The target is a bacterial universal stress protein.

Target sequence: MSFQRILIAVDDDPIAAHAADVGIGLARSLQAQVALVHSIDPSPIFTPESGVEATELALRAAQEGARLMADFRAKLPAESHVLQFIPQGAPGDEIVRAAKEWEADLIVVGSHGRRGLTRTLVGSVAEAVMRKSPCPILVVRAKE

Starting nanobody, numbered sequentially along the chain: EVQLVESGGGLVQAGGSLRLSCVASGIILDFLVLAWYRQPPGNERDWVATIFLDATKYADSVKGRFTVSRDNAKNTLYLQMNSLEPEDTATYYCWDLLNDIWGQGTLVTVSS

All structures and effects on binding described here are computed predictions, not laboratory measurements.

The phenylalanine 31 to aspartate variant, set against the starting design as template, is predicted to be a far weaker binder. The nanobody's Phe31, in CDR1, rests against the target's Phe85, Pro87, Arg97, Ala98 and Glu101, while its backbone hydrogen-bonds to that of the target's Ile86. With aspartate, no reliable complex emerges. A short, charged side chain probably cannot replace the ring's nonpolar surface and is costly to bury.

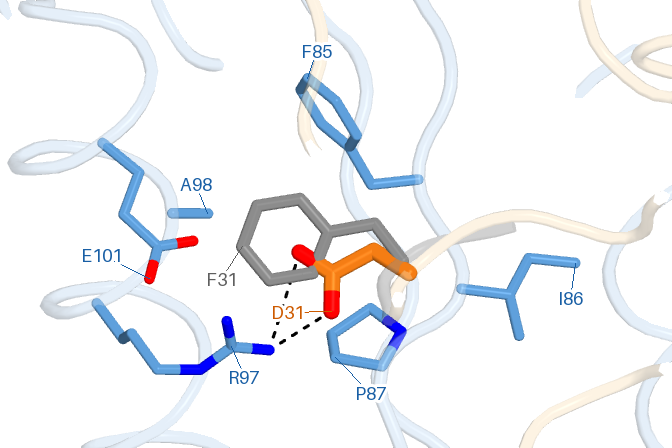
Phenylalanine 31 to aspartate near the target's Phe85, Pro87 and Glu101, with the old side chain gray, the new one orange and target residues blue. Throughout, dashed lines are the polar contacts of just the one model drawn; some don't hold up in repeat predictions, and the text doesn't count them.

When leucine 98 is changed to tryptophan, binding should weaken sharply. In the template, this CDR3 leucine lies between the target's helical Ala66 and Met69 and its Gln84, Phe85 and Ile86, and its backbone hydrogen-bonds to Gln84. The variant has no dependable binding geometry, which suggests that the double ring is too large for the space.

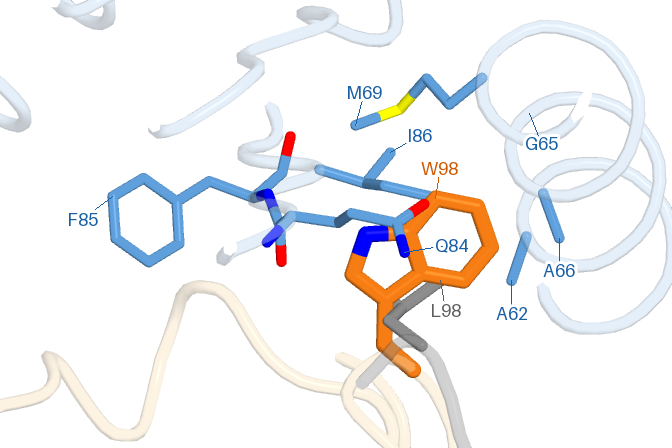
Leucine 98 to tryptophan, with the target's Ala66, Met69, Gln84 and Ile86.

Phenylalanine 31 to leucine probably brings a loss in affinity. Leucine keeps the backbone hydrogen bond and the contacts with the target's Phe85, Pro87 and Ala98, but falls short of Arg97 and Glu101. The binder's Ile27 picks up the target's Glu101 and Trp102, and its Leu32 meets Phe85, evidently without compensating. Nonpolar character seems to preserve the complex, although the branched shape may fit less well than the ring.

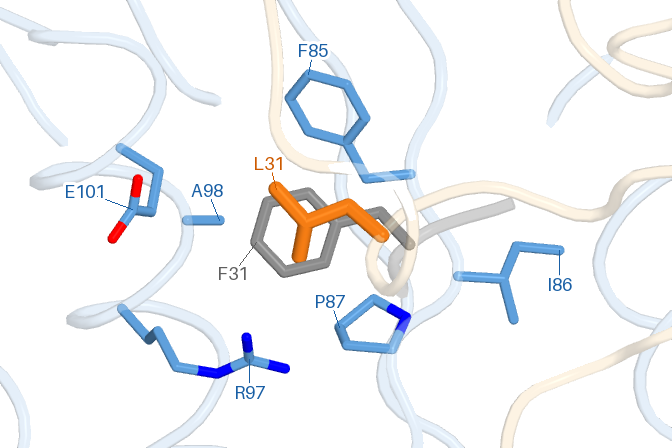
Phenylalanine 31 to leucine, with the target's Phe85, Pro87, Arg97 and Ala98.

The predicted effect of asparagine 99 to leucine on binding is strongly negative. The binder's Asn99, in CDR3, touches Leu83 on a target strand and hydrogen-bonds to the backbone of Gln84. Leucine is similar in size, but its side chain cannot form that bond, and the variant cannot be placed on the target with confidence. The polar amide appears to be what this position needs.

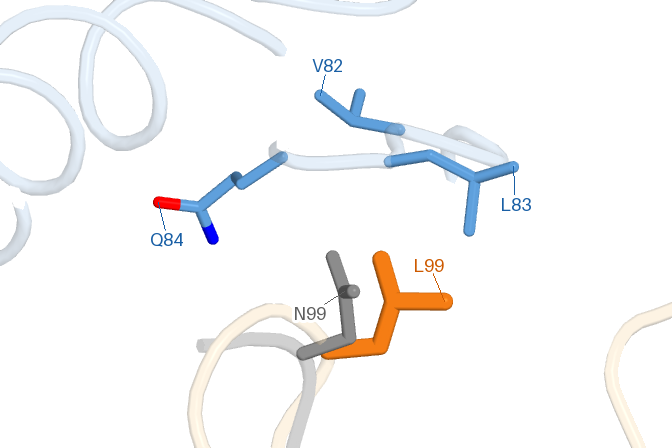
Asparagine 99 to leucine, laid onto the template's pose beside the target's Val82, Leu83 and Gln84.

Once aspartate 30 becomes leucine, the binder is expected to hold the target far more loosely than the template does. Asp30, in CDR1, forms a salt bridge with the target's Arg97, whereas the leucine variant yields no trustworthy complex. A purely nonpolar group is probably a poor neighbor for this charged face of the target helix.

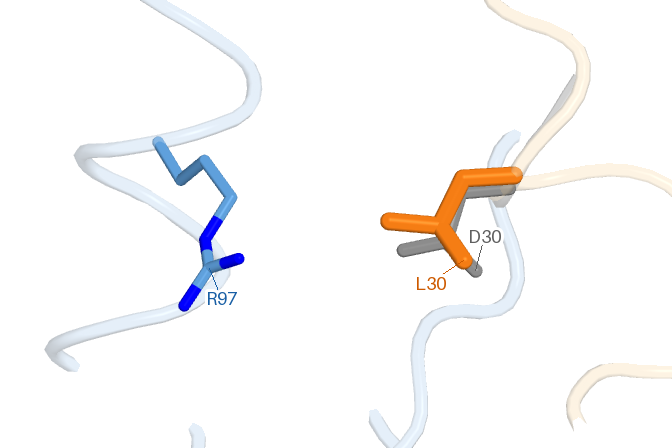
Aspartate 30 to leucine, with the target's Arg97.

Compared with the template, the leucine 98 to phenylalanine variant is a weaker binder in the prediction. It retains the backbone hydrogen bond to the target's Gln84 and still touches Ala66 and Ile86, but trades packing against Met69, Gln84 and Phe85 for Ala62 and Gln63. The ring seems to be displaced along the helix. Together with the tryptophan result, this points to a site suited to a compact aliphatic side chain.

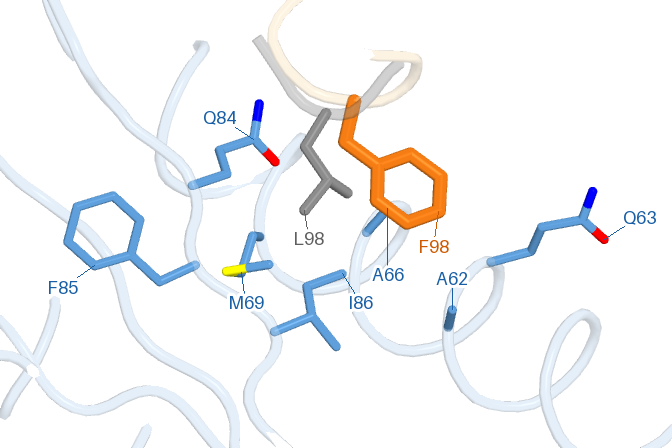
Leucine 98 to phenylalanine, with the target's Ala62, Gln63, Ala66 and Met69.

With the substitution of isoleucine 28 to proline, binding should strengthen. Both residues lie against the target's Glu101, so the contacts do not explain the gain. Proline restricts backbone rotation and may help hold CDR1 in its binding shape. This variant becomes the template.

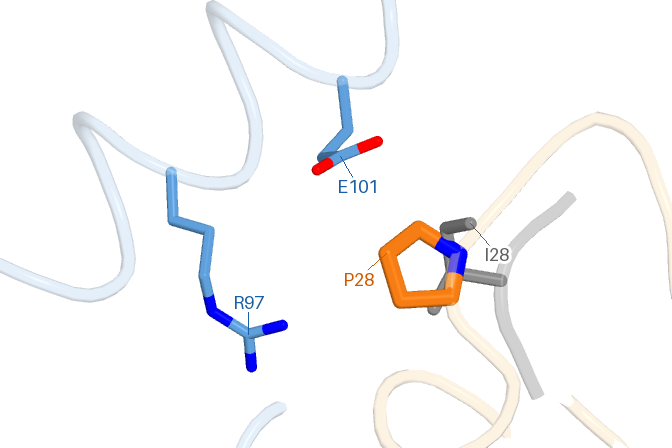
Isoleucine 28 to proline, with the target's Arg97 and Glu101.

For asparagine 99 to valine, the likely result is a large loss in affinity. Like leucine, valine has no side-chain group that can hydrogen-bond to the backbone of the target's Gln84, and again no credible complex forms. Two nonpolar residues of different sizes giving the same result suggests that the missing bond matters more than bulk.

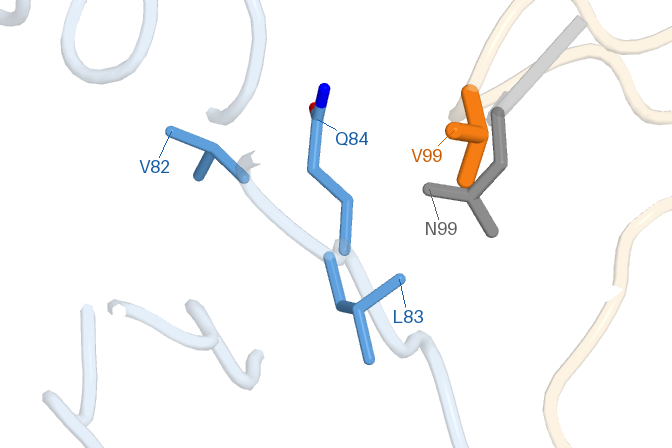
Asparagine 99 to valine, with the target's Val82, Leu83 and Gln84.

The computed effect of leucine 53 to tyrosine on binding is positive. This CDR2 position touches Gln88 in a target loop both before and after the substitution, and the binder's neighboring Phe52 now reaches Gln88 too. A broad ring with a polar tip plausibly complements the glutamine better than leucine does. Tyr53 joins Pro28 in the template.

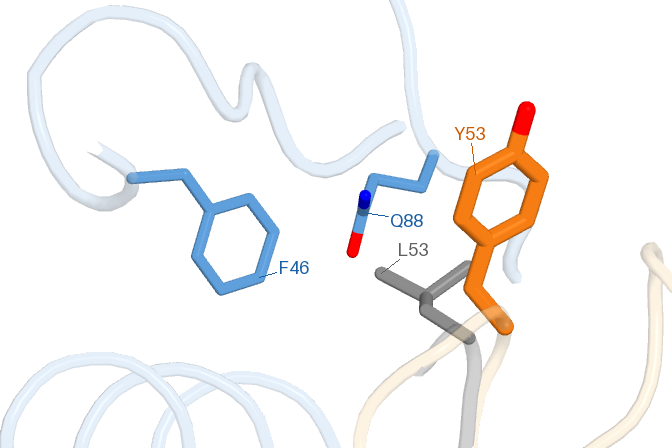
Leucine 53 to tyrosine, with the target's Phe46 and Gln88.

After aspartate 30 is changed to arginine, the binder is predicted to grip the target more tightly than the template does. The salt bridge to the target's Arg97 gives way to one with Glu101, and the new arginine lies against both residues despite sharing the charge of Arg97. Nearby, the binder's Ile27 gains contact with the target's Leu83, and Pro28 with Phe85 and Trp102.

Because this helix offers both charges, either aspartate or arginine can find a partner, as leucine could not. Arginine's advantage may come from its longer reach and the added CDR1 packing. Arg30 is carried forward in the template.

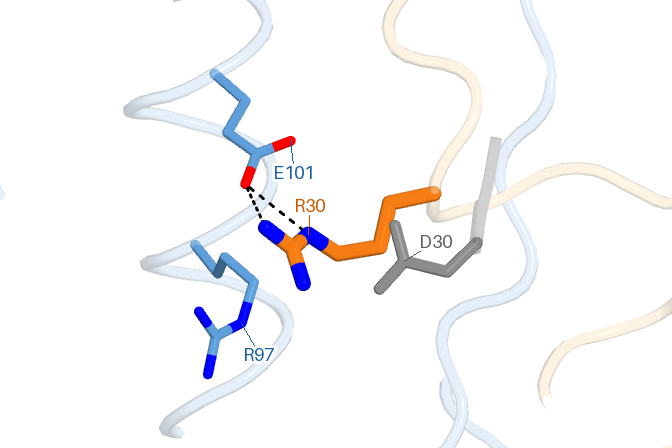
Aspartate 30 to arginine, with the target's Arg97 and Glu101.

The tyrosine 53 to phenylalanine variant is modelled as a weaker binder than the template. In the current template, Tyr53 touches the target's Pro87 and Gln88 and hydrogen-bonds to the Gln88 backbone. Phenylalanine keeps only the packing against Gln88. Since the two side chains differ by just a hydroxyl, that group probably supplies part of tyrosine's advantage, including its edge over leucine.

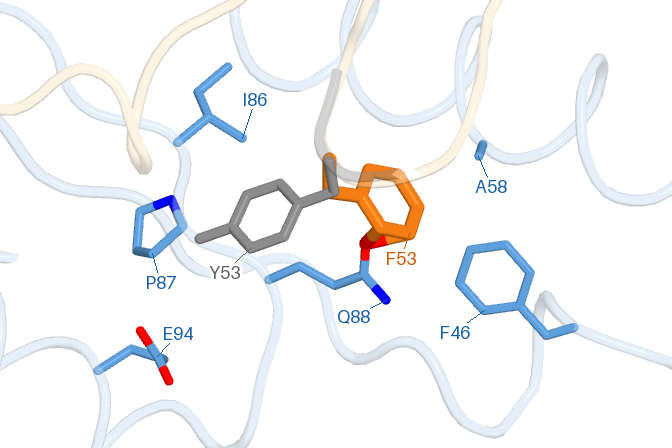
Tyrosine 53 to phenylalanine, with the target's Pro87 and Gln88.

When phenylalanine 52 is replaced by asparagine, binding should weaken greatly. This CDR2 ring sits against a largely nonpolar patch formed by the target's Ile40, Ala58, Ala62 and Ile86, and also touches Gln88. Asparagine exchanges all of this for a hydrogen bond to Gln88.

The binder's Tyr53 switches its hydrogen bond from the Gln88 backbone to the target's Glu94, while Ala55 loses the target's Thr55 and Asn99 no longer packs against Gln84. The new polar bonds apparently cannot repay the loss of hydrophobic contact.

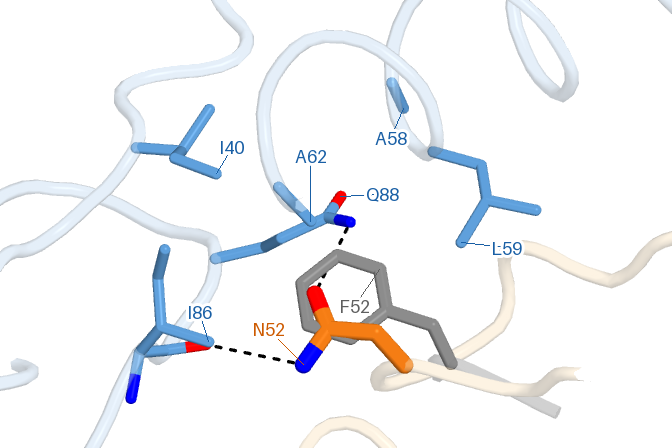
Phenylalanine 52 to asparagine, with the target's Ile40, Ala58, Ala62, Ile86 and Gln88.

Phenylalanine 31 to lysine most likely causes a steep drop in affinity. Lysine keeps the backbone hydrogen bond and the contacts with the target's Phe85 and Pro87, and forms a salt bridge with Glu101. However, packing against Arg97, Ala98 and Glu101 disappears, along with the Ile27 and Pro28 contacts that the binder gained with Arg30. Given the aspartate result, this site seems to disfavor either charge, even when a salt bridge is available.

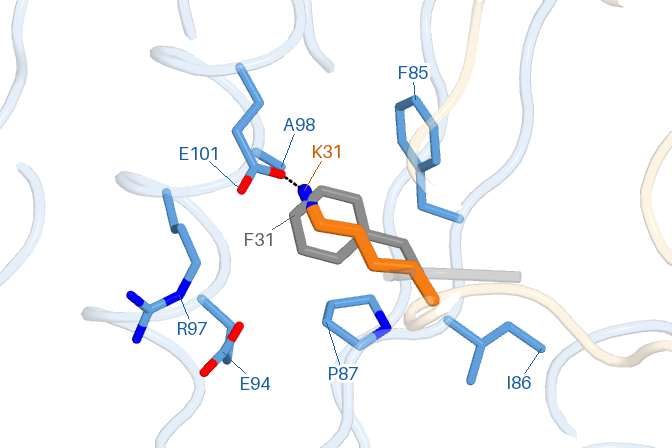
Phenylalanine 31 to lysine, with the target's Phe85, Pro87, Ala98 and Glu101.

The expected effect of phenylalanine 52 to leucine on binding is negative. Leucine touches only the target's Leu59, abandoning the patch that the ring covers. The binder's Tyr53 shifts its hydrogen bond from the backbone of Gln88 to that of Ile86, Ala55 loses the target's Leu59, and Leu98 loses Phe85. The penalty is smaller than with asparagine, suggesting that nonpolar character helps but that the ring's size and shape are needed to span the patch.

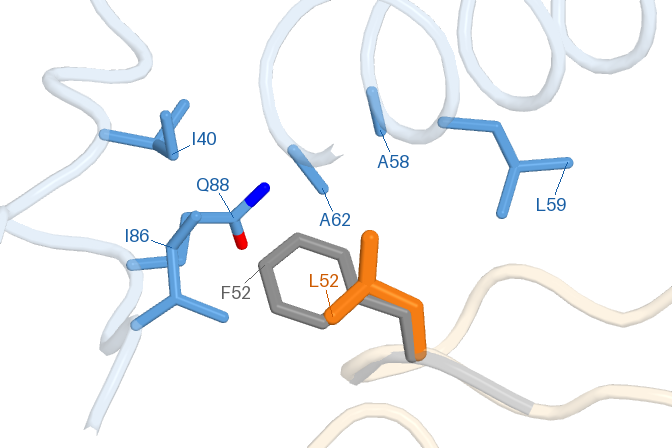
Phenylalanine 52 to leucine, with the target's Ile40, Leu59, Ala62 and Ile86.

Once phenylalanine 31 becomes methionine, the binder should grip the target about as tightly as the template does. Methionine keeps the backbone hydrogen bond and meets the target's Phe85, Pro87 and Ala98, but not Arg97 or Glu101. The binder's Arg30 gains a salt bridge with the target's Glu94, while Pro28, Ala55 and Leu98 lose contact with Trp102, Leu59 and Phe85, respectively.

Leucine made the same direct contacts in an earlier template yet fared worse, so these alone do not explain the tolerance. Methionine's flexibility or the extra salt bridge may contribute. The template keeps Phe31.

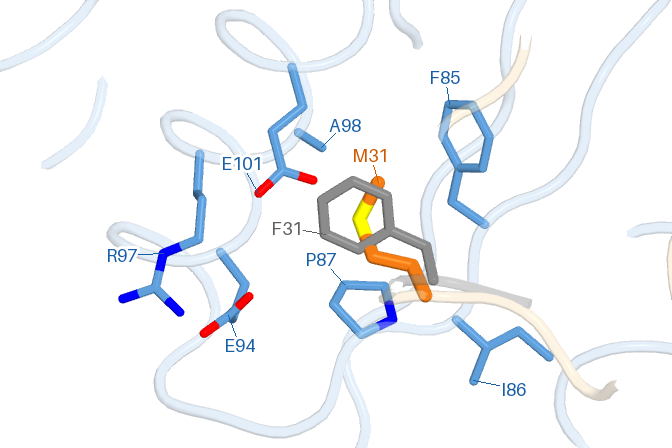
Phenylalanine 31 to methionine, with the target's Phe85, Pro87, Glu94 and Ala98.

Set against the template, the leucine 32 to threonine variant is predicted to be a roughly equivalent binder. Leu32, in CDR1, touches the target's Phe85, whereas threonine makes no persistent contact with the target. That contact seems dispensable, perhaps because other binder residues already cover Phe85. Leu32 stays in the template.

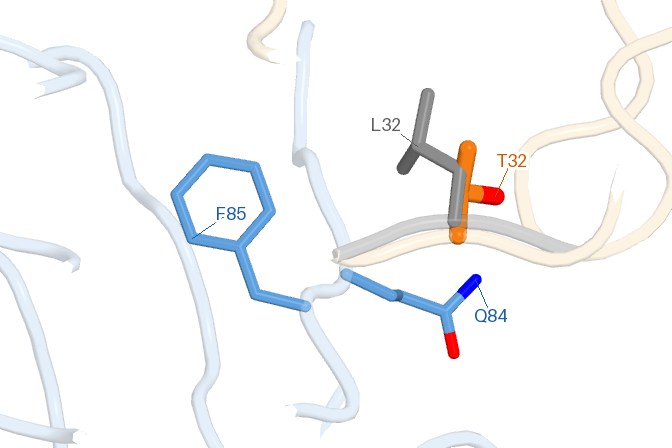
Leucine 32 to threonine, with the target's Gln84 and Phe85.

When phenylalanine 31 is changed to tyrosine, binding should weaken. Tyrosine preserves the backbone hydrogen bond and most of the ring's contacts, and adds hydrogen bonds to the target's Glu101 and the backbone of Ala98. It loses Arg97, however, and the binder's Phe52 loses the target's Ala58. The hydroxyl may crowd the site or cost more to strip of water than its bonds return, consistent with a preference for nonpolar side chains here.

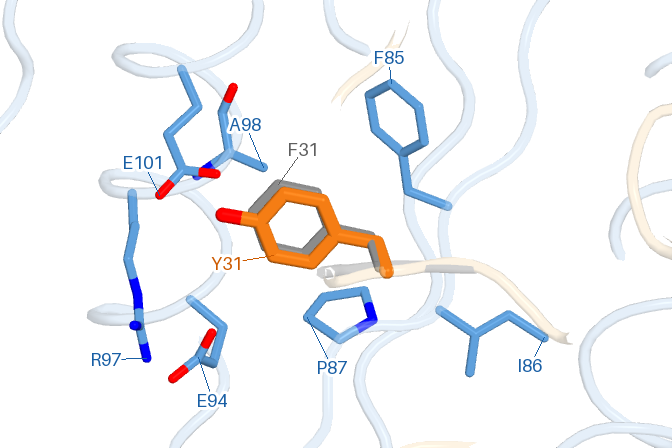
Phenylalanine 31 to tyrosine, with the target's Phe85, Arg97, Ala98 and Glu101.

The best design combines isoleucine 28 to proline, aspartate 30 to arginine and leucine 53 to tyrosine. It is predicted to bind far better than the starting nanobody, with a confidently modelled interface.

Final sequence: EVQLVESGGGLVQAGGSLRLSCVASGIPLRFLVLAWYRQPPGNERDWVATIFYDATKYADSVKGRFTVSRDNAKNTLYLQMNSLEPEDTATYYCWDLLNDIWGQGTLVTVSS

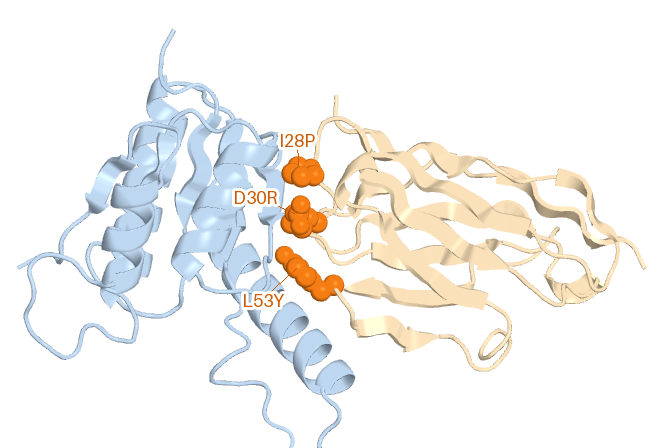
The final complex, with the target pale blue, the binder pale orange and the side chains that differ from the start as orange spheres.

For this target, the predictions favor three nonpolar anchors around its segment from Leu83 to Gln88. Binder position 31, beside the target's Phe85, Pro87 and Ala98, suits phenylalanine or methionine. Position 52 prefers phenylalanine against the target's Ile40, Ala58, Ala62 and Ile86. Position 98 prefers leucine next to the target's Ala66 and Met69.

Polar groups are favored where they meet specific partners: the binder's Asn99 with the target's Gln84 backbone, Tyr53 with the Gln88 backbone, and Arg30 with Glu101. Proline is preferred to isoleucine at binder position 28, while position 32 tolerates threonine.

The predictions argue against charge, a hydroxyl or leucine at binder position 31, smaller residues at 52, aromatic rings at 98, nonpolar replacements at 30 or 99, and removal of the hydroxyl at 53. At the anchors, a close nonpolar fit appears to count for more than an added hydrogen bond or salt bridge.